# Mutations in a minibinder directed at a Bacillales NUDIX protein

The binder covered a largely hydrophobic set of strands and neighboring loops on a NUDIX domain-containing protein from Bacillales. All structures and binding outcomes here were computed, not measured.

Target sequence: MSNYIQTLRNLIGNQTLLTVGCGAIIEDDKGRILLQQRTDHSEWGIPGGLLELGETFEETVKREVCEETGLTLEDLNLFGIYSGKNGFAEYENGDKVYSVQVIFFTKNSLGI

Starting binder (82 residues): MKKFEYRSIDAKSPEDVIEALEKLSEELKERGDDSTENVWIMVNIKEDDSEKRKNFLKILFKKLIEKFGNFFGFFLFLISSN

Computed backbone of the complex, before any changes:
Amino acid sequence: MSNYIQTLRNLIGNQTLLTVGCGAIIEDDKGRILLQQRTDHSEWGIPGGLLELGETFEETVKREVCEETGLTLEDLNLFGIYSGKNGFAEYENGDKVYSVQVIFFTKNSLGI
Amino acid sequence: MKKFEYRSIDAKSPEDVIEALEKLSEELKERGDDSTENVWIMVNIKEDDSEKRKNFLKILFKKLIEKFGNFFGFFLFLISSN
Repeated sequence: MSNYIQTLRNLIGNQTLLTVGCGAIIEDDKGRILLQQRTDHSEWGIPGGLLELGETFEETVKREVCEETGLTLEDLNLFGIYSGKNGFAEYENGDKVYSVQVIFFTKNSLGI
Repeated sequence: MKKFEYRSIDAKSPEDVIEALEKLSEELKERGDDSTENVWIMVNIKEDDSEKRKNFLKILFKKLIEKFGNFFGFFLFLISSN
């Protein structure tokens, strides 16, 4: 299981995969929200990652946010579910995905 | 270890957030830093009413989706991990 996406790629090559992405809008105790950008891209968004086999959406968000930020999230509330063309990505190696995006809202003291 | 670049902006509208993000994107491109480190920004929503804050976030998130599309960084992390 440790690499479900890699297993699918070995079977289907560069064909488009349908995936589920999970992320969180994190508000701190001062009412601020956290956004991120990777420095090699001009895209802005929220922390998150892909659903793995056997996980709930909440488990995915907690795992990915902890990996990315060190934050331990609690009390996730569904903010919205998004689909369509904005979930498409093609990587440099030719791999293609479409993600359904499941977004939560939560509060966390960021200590900033 | 992850590198954080903390920035804070005050925003009275979702449009203010989008404008600030575009300006920061240009600044980051000019520095030429192409590491995989994330840049973090805290957005201070200048609205105290809880219902108006929720509406701000809904409008902002719609604009983020329309403007930036793939707004998770997770695709790059998964490929890099393998």

The binder's second strand paired with the target's backbone at Ile33, Leu35 and Gln37. Its first helix lay against target Trp44, its second crossed target Ile25, Phe79 and Tyr82, and its terminal loop reached target Leu50 and Tyr91. All mutations were in the binder, and each mutant was built from and compared with the running best, initially the starting design.

## 1. Phe74Thr and Phe75Trp

Both loop phenylalanines packed against target Leu50, and Phe75 also met Tyr91. Introduced together, Phe74Thr and Phe75Trp were predicted to be neutral for binding. The new residues only grazed the target near Arg38, suggesting that the original packing contributed little.

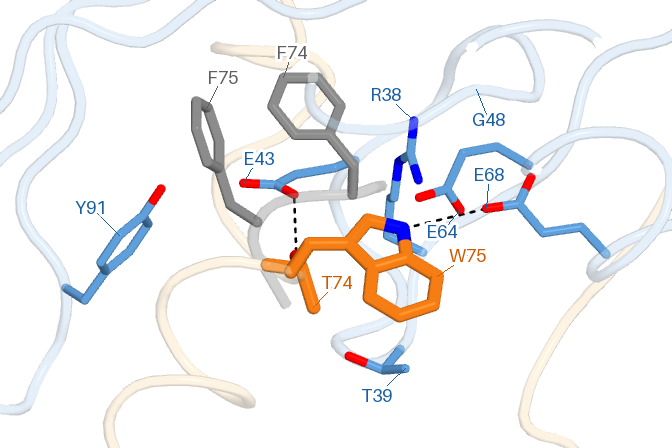
Phe74Thr and Phe75Trp near target Arg38, Glu43, Gly48 and Tyr91, with old side chains gray, new ones orange and target residues blue. The close-ups each come from a single predicted structure, whose polar contacts are dashed; the text counts only contacts that most of the models share.

## 2. Phe68Leu and Phe72Ser

Phe68, in the second helix, touched target Glu43 and Trp44, while loop residue Phe72 lay against Gly21, Cys22, Gly23 and their neighbors. Our model estimated that Phe68Leu with Phe72Ser did not change binding. Leu68 kept both partners, whereas Ser72 made no lasting contact, so even the extensively packed Phe72 appeared dispensable in this pairing.

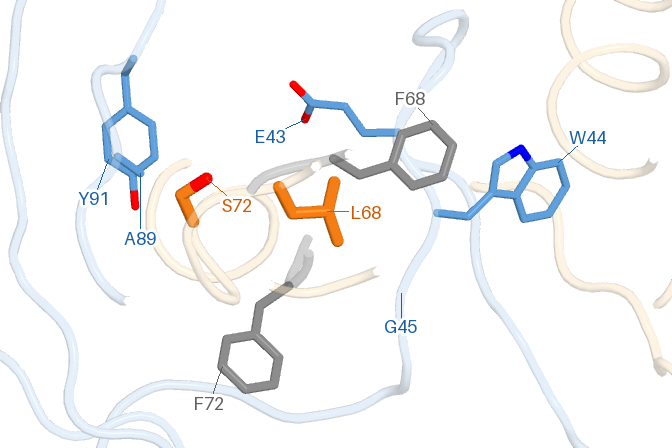
Phe68Leu and Phe72Ser near target Glu43, Trp44 and Tyr91, with the old binder overlaid on the new pose.

## 3. Ile41Ala

Ile41, in the second strand, made a backbone hydrogen bond with target Leu35 and packed against Trp44. With Ile41Ala, predicted binding improved, and this mutant became the running best. Alanine kept both interactions, while binder Val39 gained contact with target Trp44 and binder Leu64 with Leu35. The smaller side chain may have let its neighbors settle closer to the target.

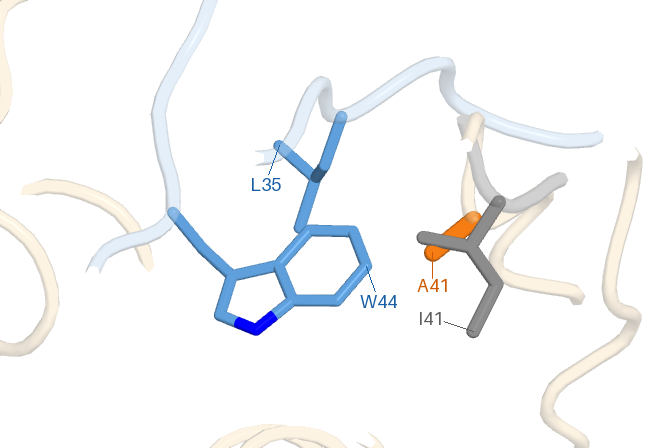
Ile41Ala beside target Leu35 and Trp44.

## 4. Arg53Met and Ile65Arg

In the second helix, Arg53 formed a salt bridge with target Glu27 and a hydrogen bond to the Gly31 backbone, and Ile65 packed against Tyr82 and Asn86. The predicted outcome of Arg53Met with Ile65Arg was a loss of affinity. Met53 made neither polar interaction, while Arg65 kept Asn86 and hydrogen-bonded to Gln101. Losing the salt bridge was a plausible cause, although neither mutation was tested alone.

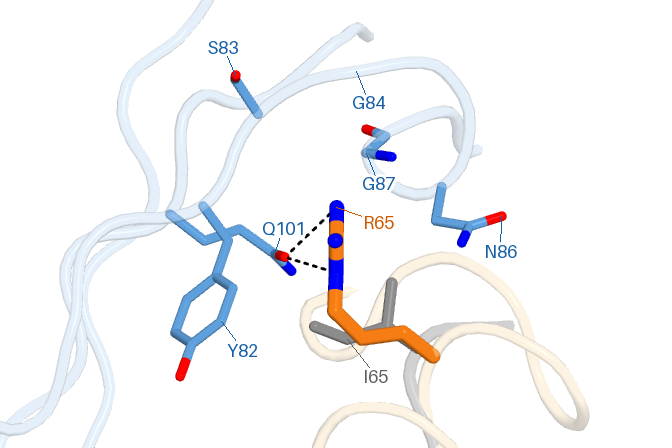
Ile65Arg near target Tyr82, Asn86 and Gln101.

## 5. Leu76Arg

Loop residue Leu76 had no persistent target contact in the running best. After Leu76Arg, the binder was expected to match the running best in affinity. Arg76 formed a salt bridge with target Glu68, but such a pair on a flexible loop may barely repay the cost of displacing water.

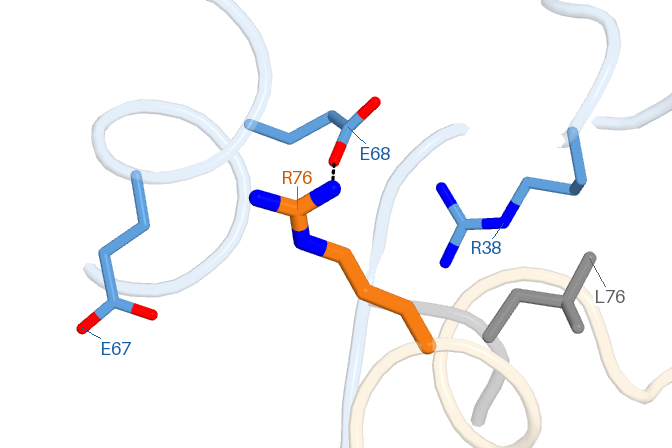
Leu76Arg near target Arg38, Glu67 and Glu68.

## 6. Leu64Ile

Leu64, in the second helix, rested on target Leu35. The Leu64Ile mutant's computed affinity was maintained. Isoleucine kept the contact, suggesting that either branched hydrophobic shape fitted here.

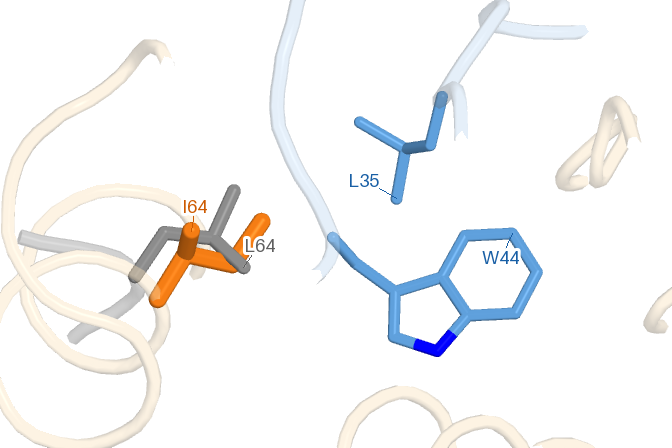
Leu64Ile beside target Leu35 and Trp44.

## 7. Phe77Lys

Phe77, in the terminal loop, lacked a stable partner on the target. Introduced into this binder, Phe77Lys was a neutral change for predicted binding. Lys77 paired with target Glu68, making this another salt bridge to that residue without apparent benefit.

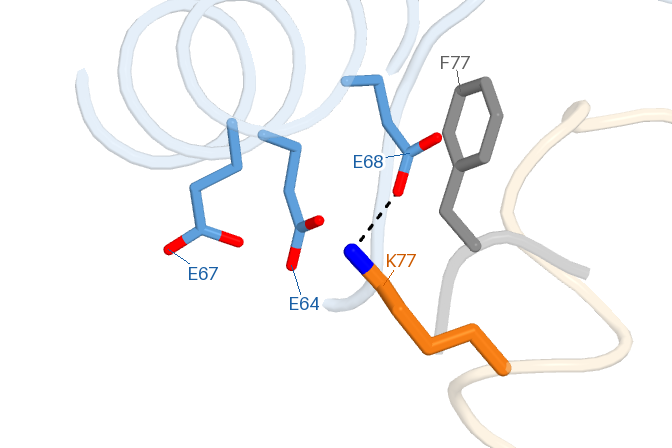
Phe77Lys near target Glu64, Glu67 and Glu68, with the old binder overlaid on the new pose.

## 8. Leu21Phe and Phe75Val

Leu21, in the first helix, packed against target Leu35 and Trp44 and made a backbone hydrogen bond to Trp44. Loop residue Phe75 touched Leu50. Our model estimated that Leu21Phe with Phe75Val greatly diminished binding. Both new residues kept their packing partners, but the hydrogen bond was lost, as was binder Leu64's contact with target Leu35. Crowding by Phe21 seemed the likelier cause, since position 75 had tolerated change in mutant 1, but the pair was not separated.

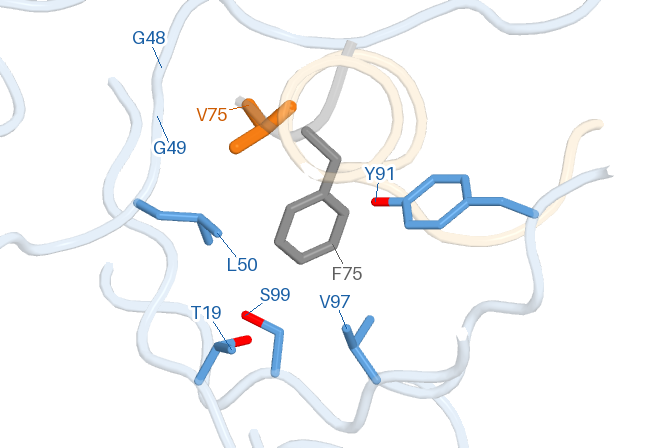
Phe75Val near target Leu50, Tyr91 and Val97.

## 9. Leu57Val

Leu57, in the second helix, packed against target Ile33, Phe79 and Phe105. With Leu57Val, modeled binding held steady. Valine lost Phe105 but reached Ile25, so this hydrophobic patch apparently accepted a shorter side chain.

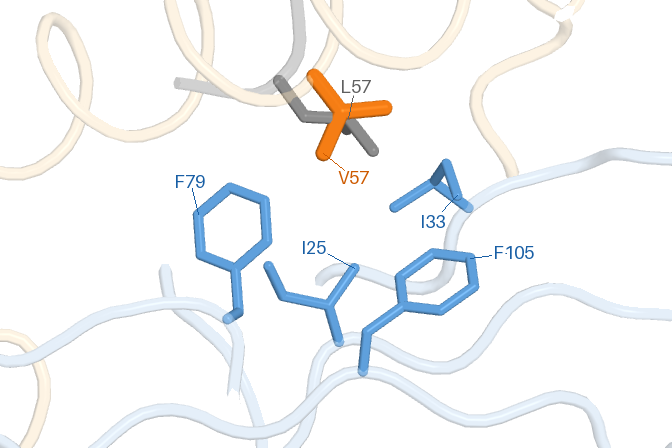
Leu57Val among target Ile25, Ile33, Phe79 and Phe105.

## 10. Leu21Met

Leu21, lying against target Leu35 and Trp44, was here replaced on its own. The predicted outcome of Leu21Met was reduced affinity. Methionine preserved the packing and backbone hydrogen bond, although binder Val39 lost contact with target Trp44. The contacts explained little, but a longer, unbranched chain may have fitted less snugly.

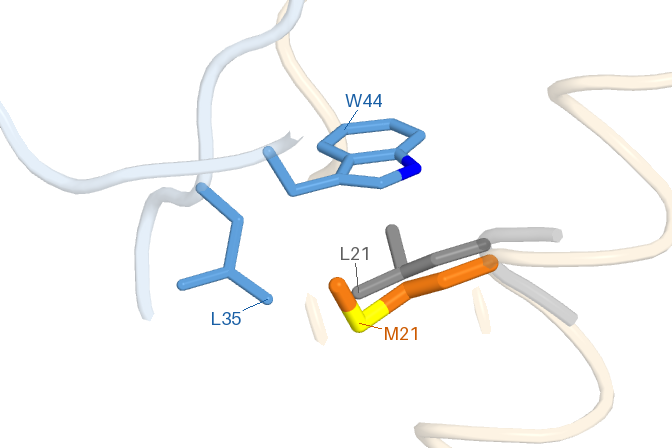
Leu21Met beside target Leu35 and Trp44.

## 11. Ala41Ile and Arg53Ser

Ala41 bonded to the backbone of target Leu35 and touched Trp44, while Arg53 engaged Glu27 and Gly31. After Ala41Ile and Arg53Ser, the binder was expected to show a large loss in affinity relative to the running best. The pose shifted, Ile41 paired with target Ile33 instead, and Ser53 had no lasting contact. Restoring the bulkier residue and removing the salt bridge probably both contributed, though their shares were unresolved.

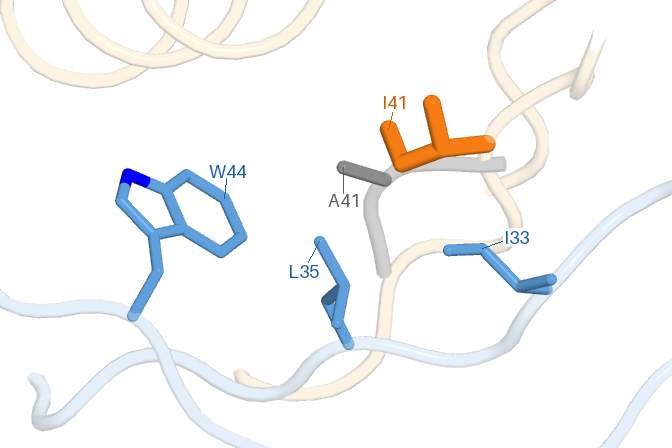
Ala41Ile near target Ile33, Leu35 and Trp44.

## 12. Ile79Met

Binder Ile79, near the chain's end, made no regular contact with the target. The Ile79Met mutant's predicted affinity was essentially unchanged. Methionine also found no partner, consistent with a position outside the interface.

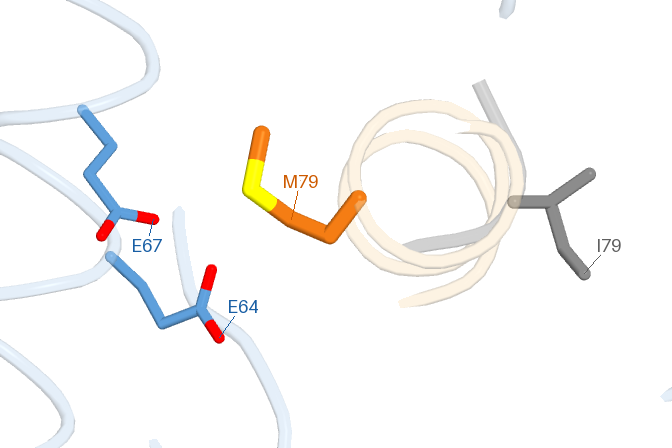
Ile79Met with target Glu64 and Glu67, the old binder overlaid on the new pose.

## 13. Leu21Glu

Leu21 supplied hydrophobic contact with target Leu35 and Trp44. Introduced into this binder, Leu21Glu was a major setback for predicted binding. Glutamate still touched Trp44 but lost Leu35 and the backbone hydrogen bond, and binder Ser25 and Val39 also disengaged from Trp44. A charge was probably costly at a site that, given the other replacements, seemed sensitive to shape as well.

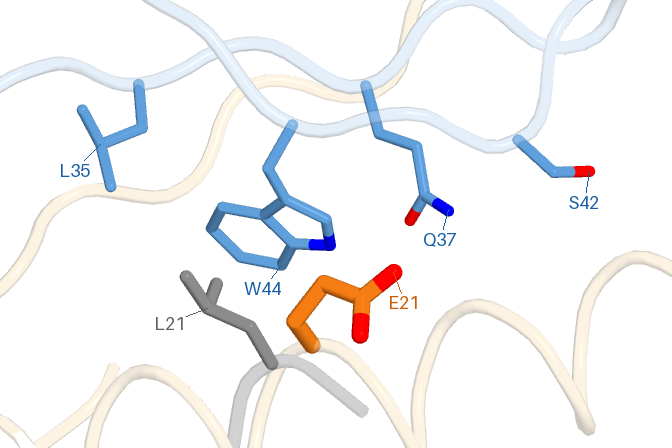
Leu21Glu near target Leu35, Gln37, Ser42 and Trp44.

## 14. Met42Asp

Met42, in the second strand, packed against target Arg32, Leu34, Leu110 and Ile112. Our model estimated that Met42Asp weakened binding. Aspartate formed a salt bridge with Arg32 but lost the three hydrophobic partners, and the pose shifted. The ion pair apparently could not replace that packing.

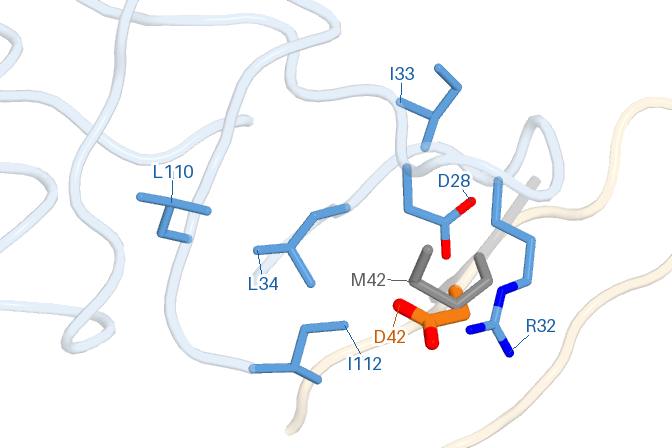
Met42Asp near target Arg32, Leu34, Leu110 and Ile112.

## 15. Ile79Thr

Binder Ile79 remained free of lasting target contacts in the running best. With Ile79Thr, computed binding stayed level. Threonine was likewise unengaged, suggesting that polarity mattered little here.

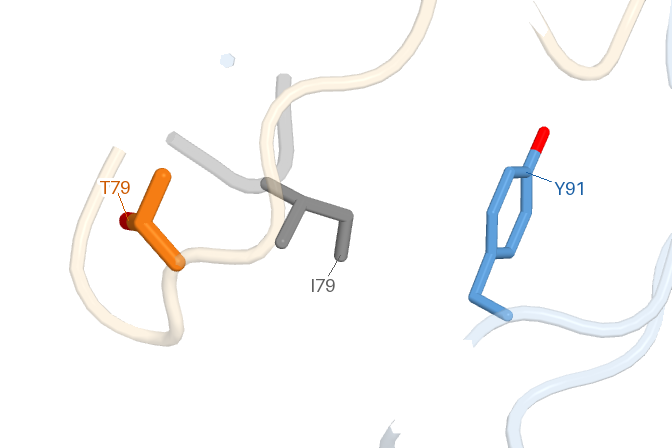
Ile79Thr shown with target Tyr91.

## 16. Phe61Tyr and Phe71Pro

Phe61, in the second helix, packed against target Ile25, Leu35 and Ile46, while loop residue Phe71 only brushed Trp44, Gly45, Ile46 and Gln101. The predicted outcome of Phe61Tyr with Phe71Pro was a gain of affinity, and this mutant became the running best.

Tyr61 packed against target Ile46, Tyr82 and Ile103 and hydrogen-bonded to Gln101. Pro71 made little contact, but binder Asn70 gained a hydrogen bond to target Ser99. The tyrosine hydroxyl may have satisfied a polar group beside the hydrophobic patch, and proline may have stiffened the loop. Neither mutation could be credited alone.

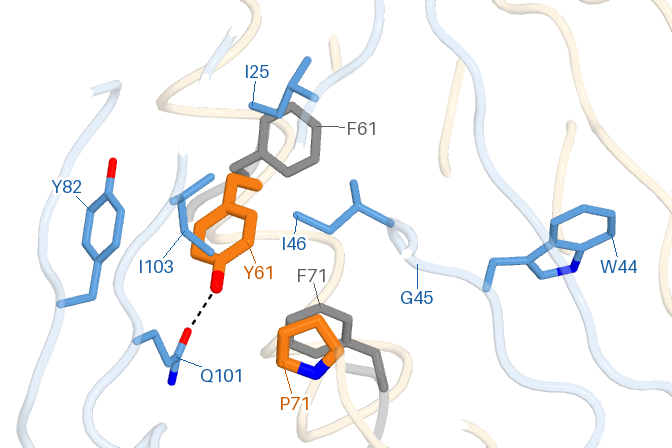
Phe61Tyr and Phe71Pro near target Ile46, Tyr82, Gln101 and Ile103.

## 17. Phe68Tyr and Phe77Tyr

Helix residue Phe68 touched target Glu43 and Trp44, and loop residue Phe77 now rested on Tyr91. After Phe68Tyr and Phe77Tyr, the binder was expected to be on a par with the running best. Both kept their partners, with Tyr68 adding a backbone hydrogen bond to target Arg38 and Tyr77 reaching Glu92. These additions may have been too peripheral to matter.

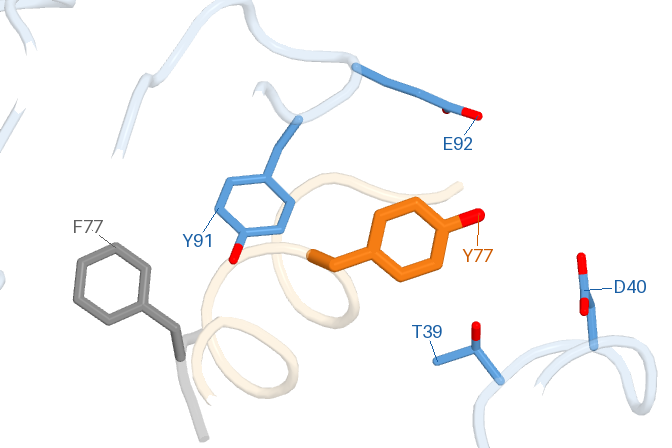
Phe77Tyr near target Tyr91 and Glu92, with the old binder overlaid on the new pose.

## 18. Val43Ala

Val43, in the second strand, paired with the backbone of target Ile33 and packed against Leu35. The Val43Ala mutant's modeled affinity was maintained. Alanine lost the packing but kept the backbone bond, which was probably the more important interaction.

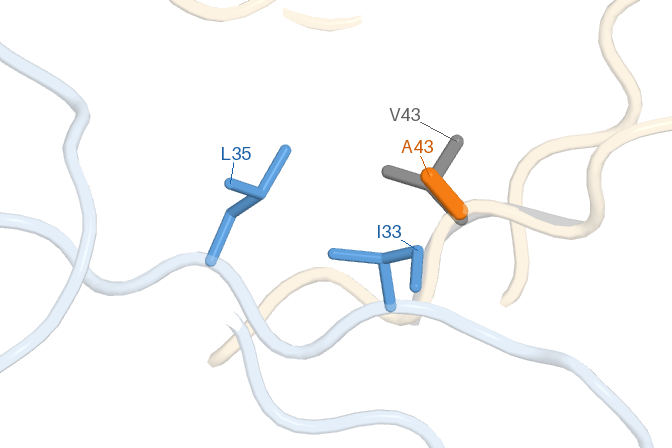
Val43Ala beside target Ile33 and Leu35.

## The final design and the target's preferences

The best design overall was mutant 16, carrying Ile41Ala, Phe61Tyr and Phe71Pro. Its interface was modeled with confidence, and its predicted binding was far better than that of the starting design.

Final binder: MKKFEYRSIDAKSPEDVIEALEKLSEELKERGDDSTENVWAMVNIKEDDSEKRKNFLKILYKKLIEKFGNPFGFFLFLISSN

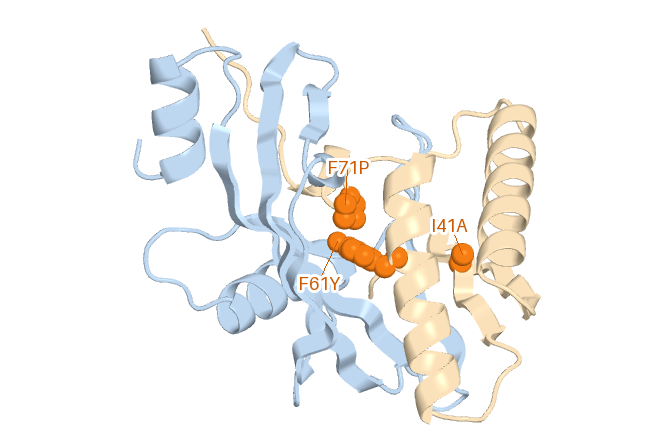
The final complex, with the target pale blue, the binder pale orange and side chains that differ from the start as orange spheres.

The predictions favored a binder strand paired with target Ile33, Leu35 and Gln37, with close hydrophobic packing around Leu35 and Trp44. There, binder position 41 did better with a small alanine, and position 21 with leucine. Position 42 suited a hydrophobic side chain reaching target Leu34, Leu110 and Ile112. In the second helix, the predictions favored Tyr61 facing target Gln101, together with Pro71 in the following loop. They also supported keeping Arg53 opposite target Glu27, although that evidence came only from double mutants.

The changes to avoid were acidic residues at binder positions 21 and 42, methionine or probably phenylalanine at 21, and a return to isoleucine at 41. Conservative hydrophobic replacements were tolerated at 43, 57 and 64. The loop from position 72 onward accepted varied side chains, but its added salt bridges to target Glu68 brought no predicted gain.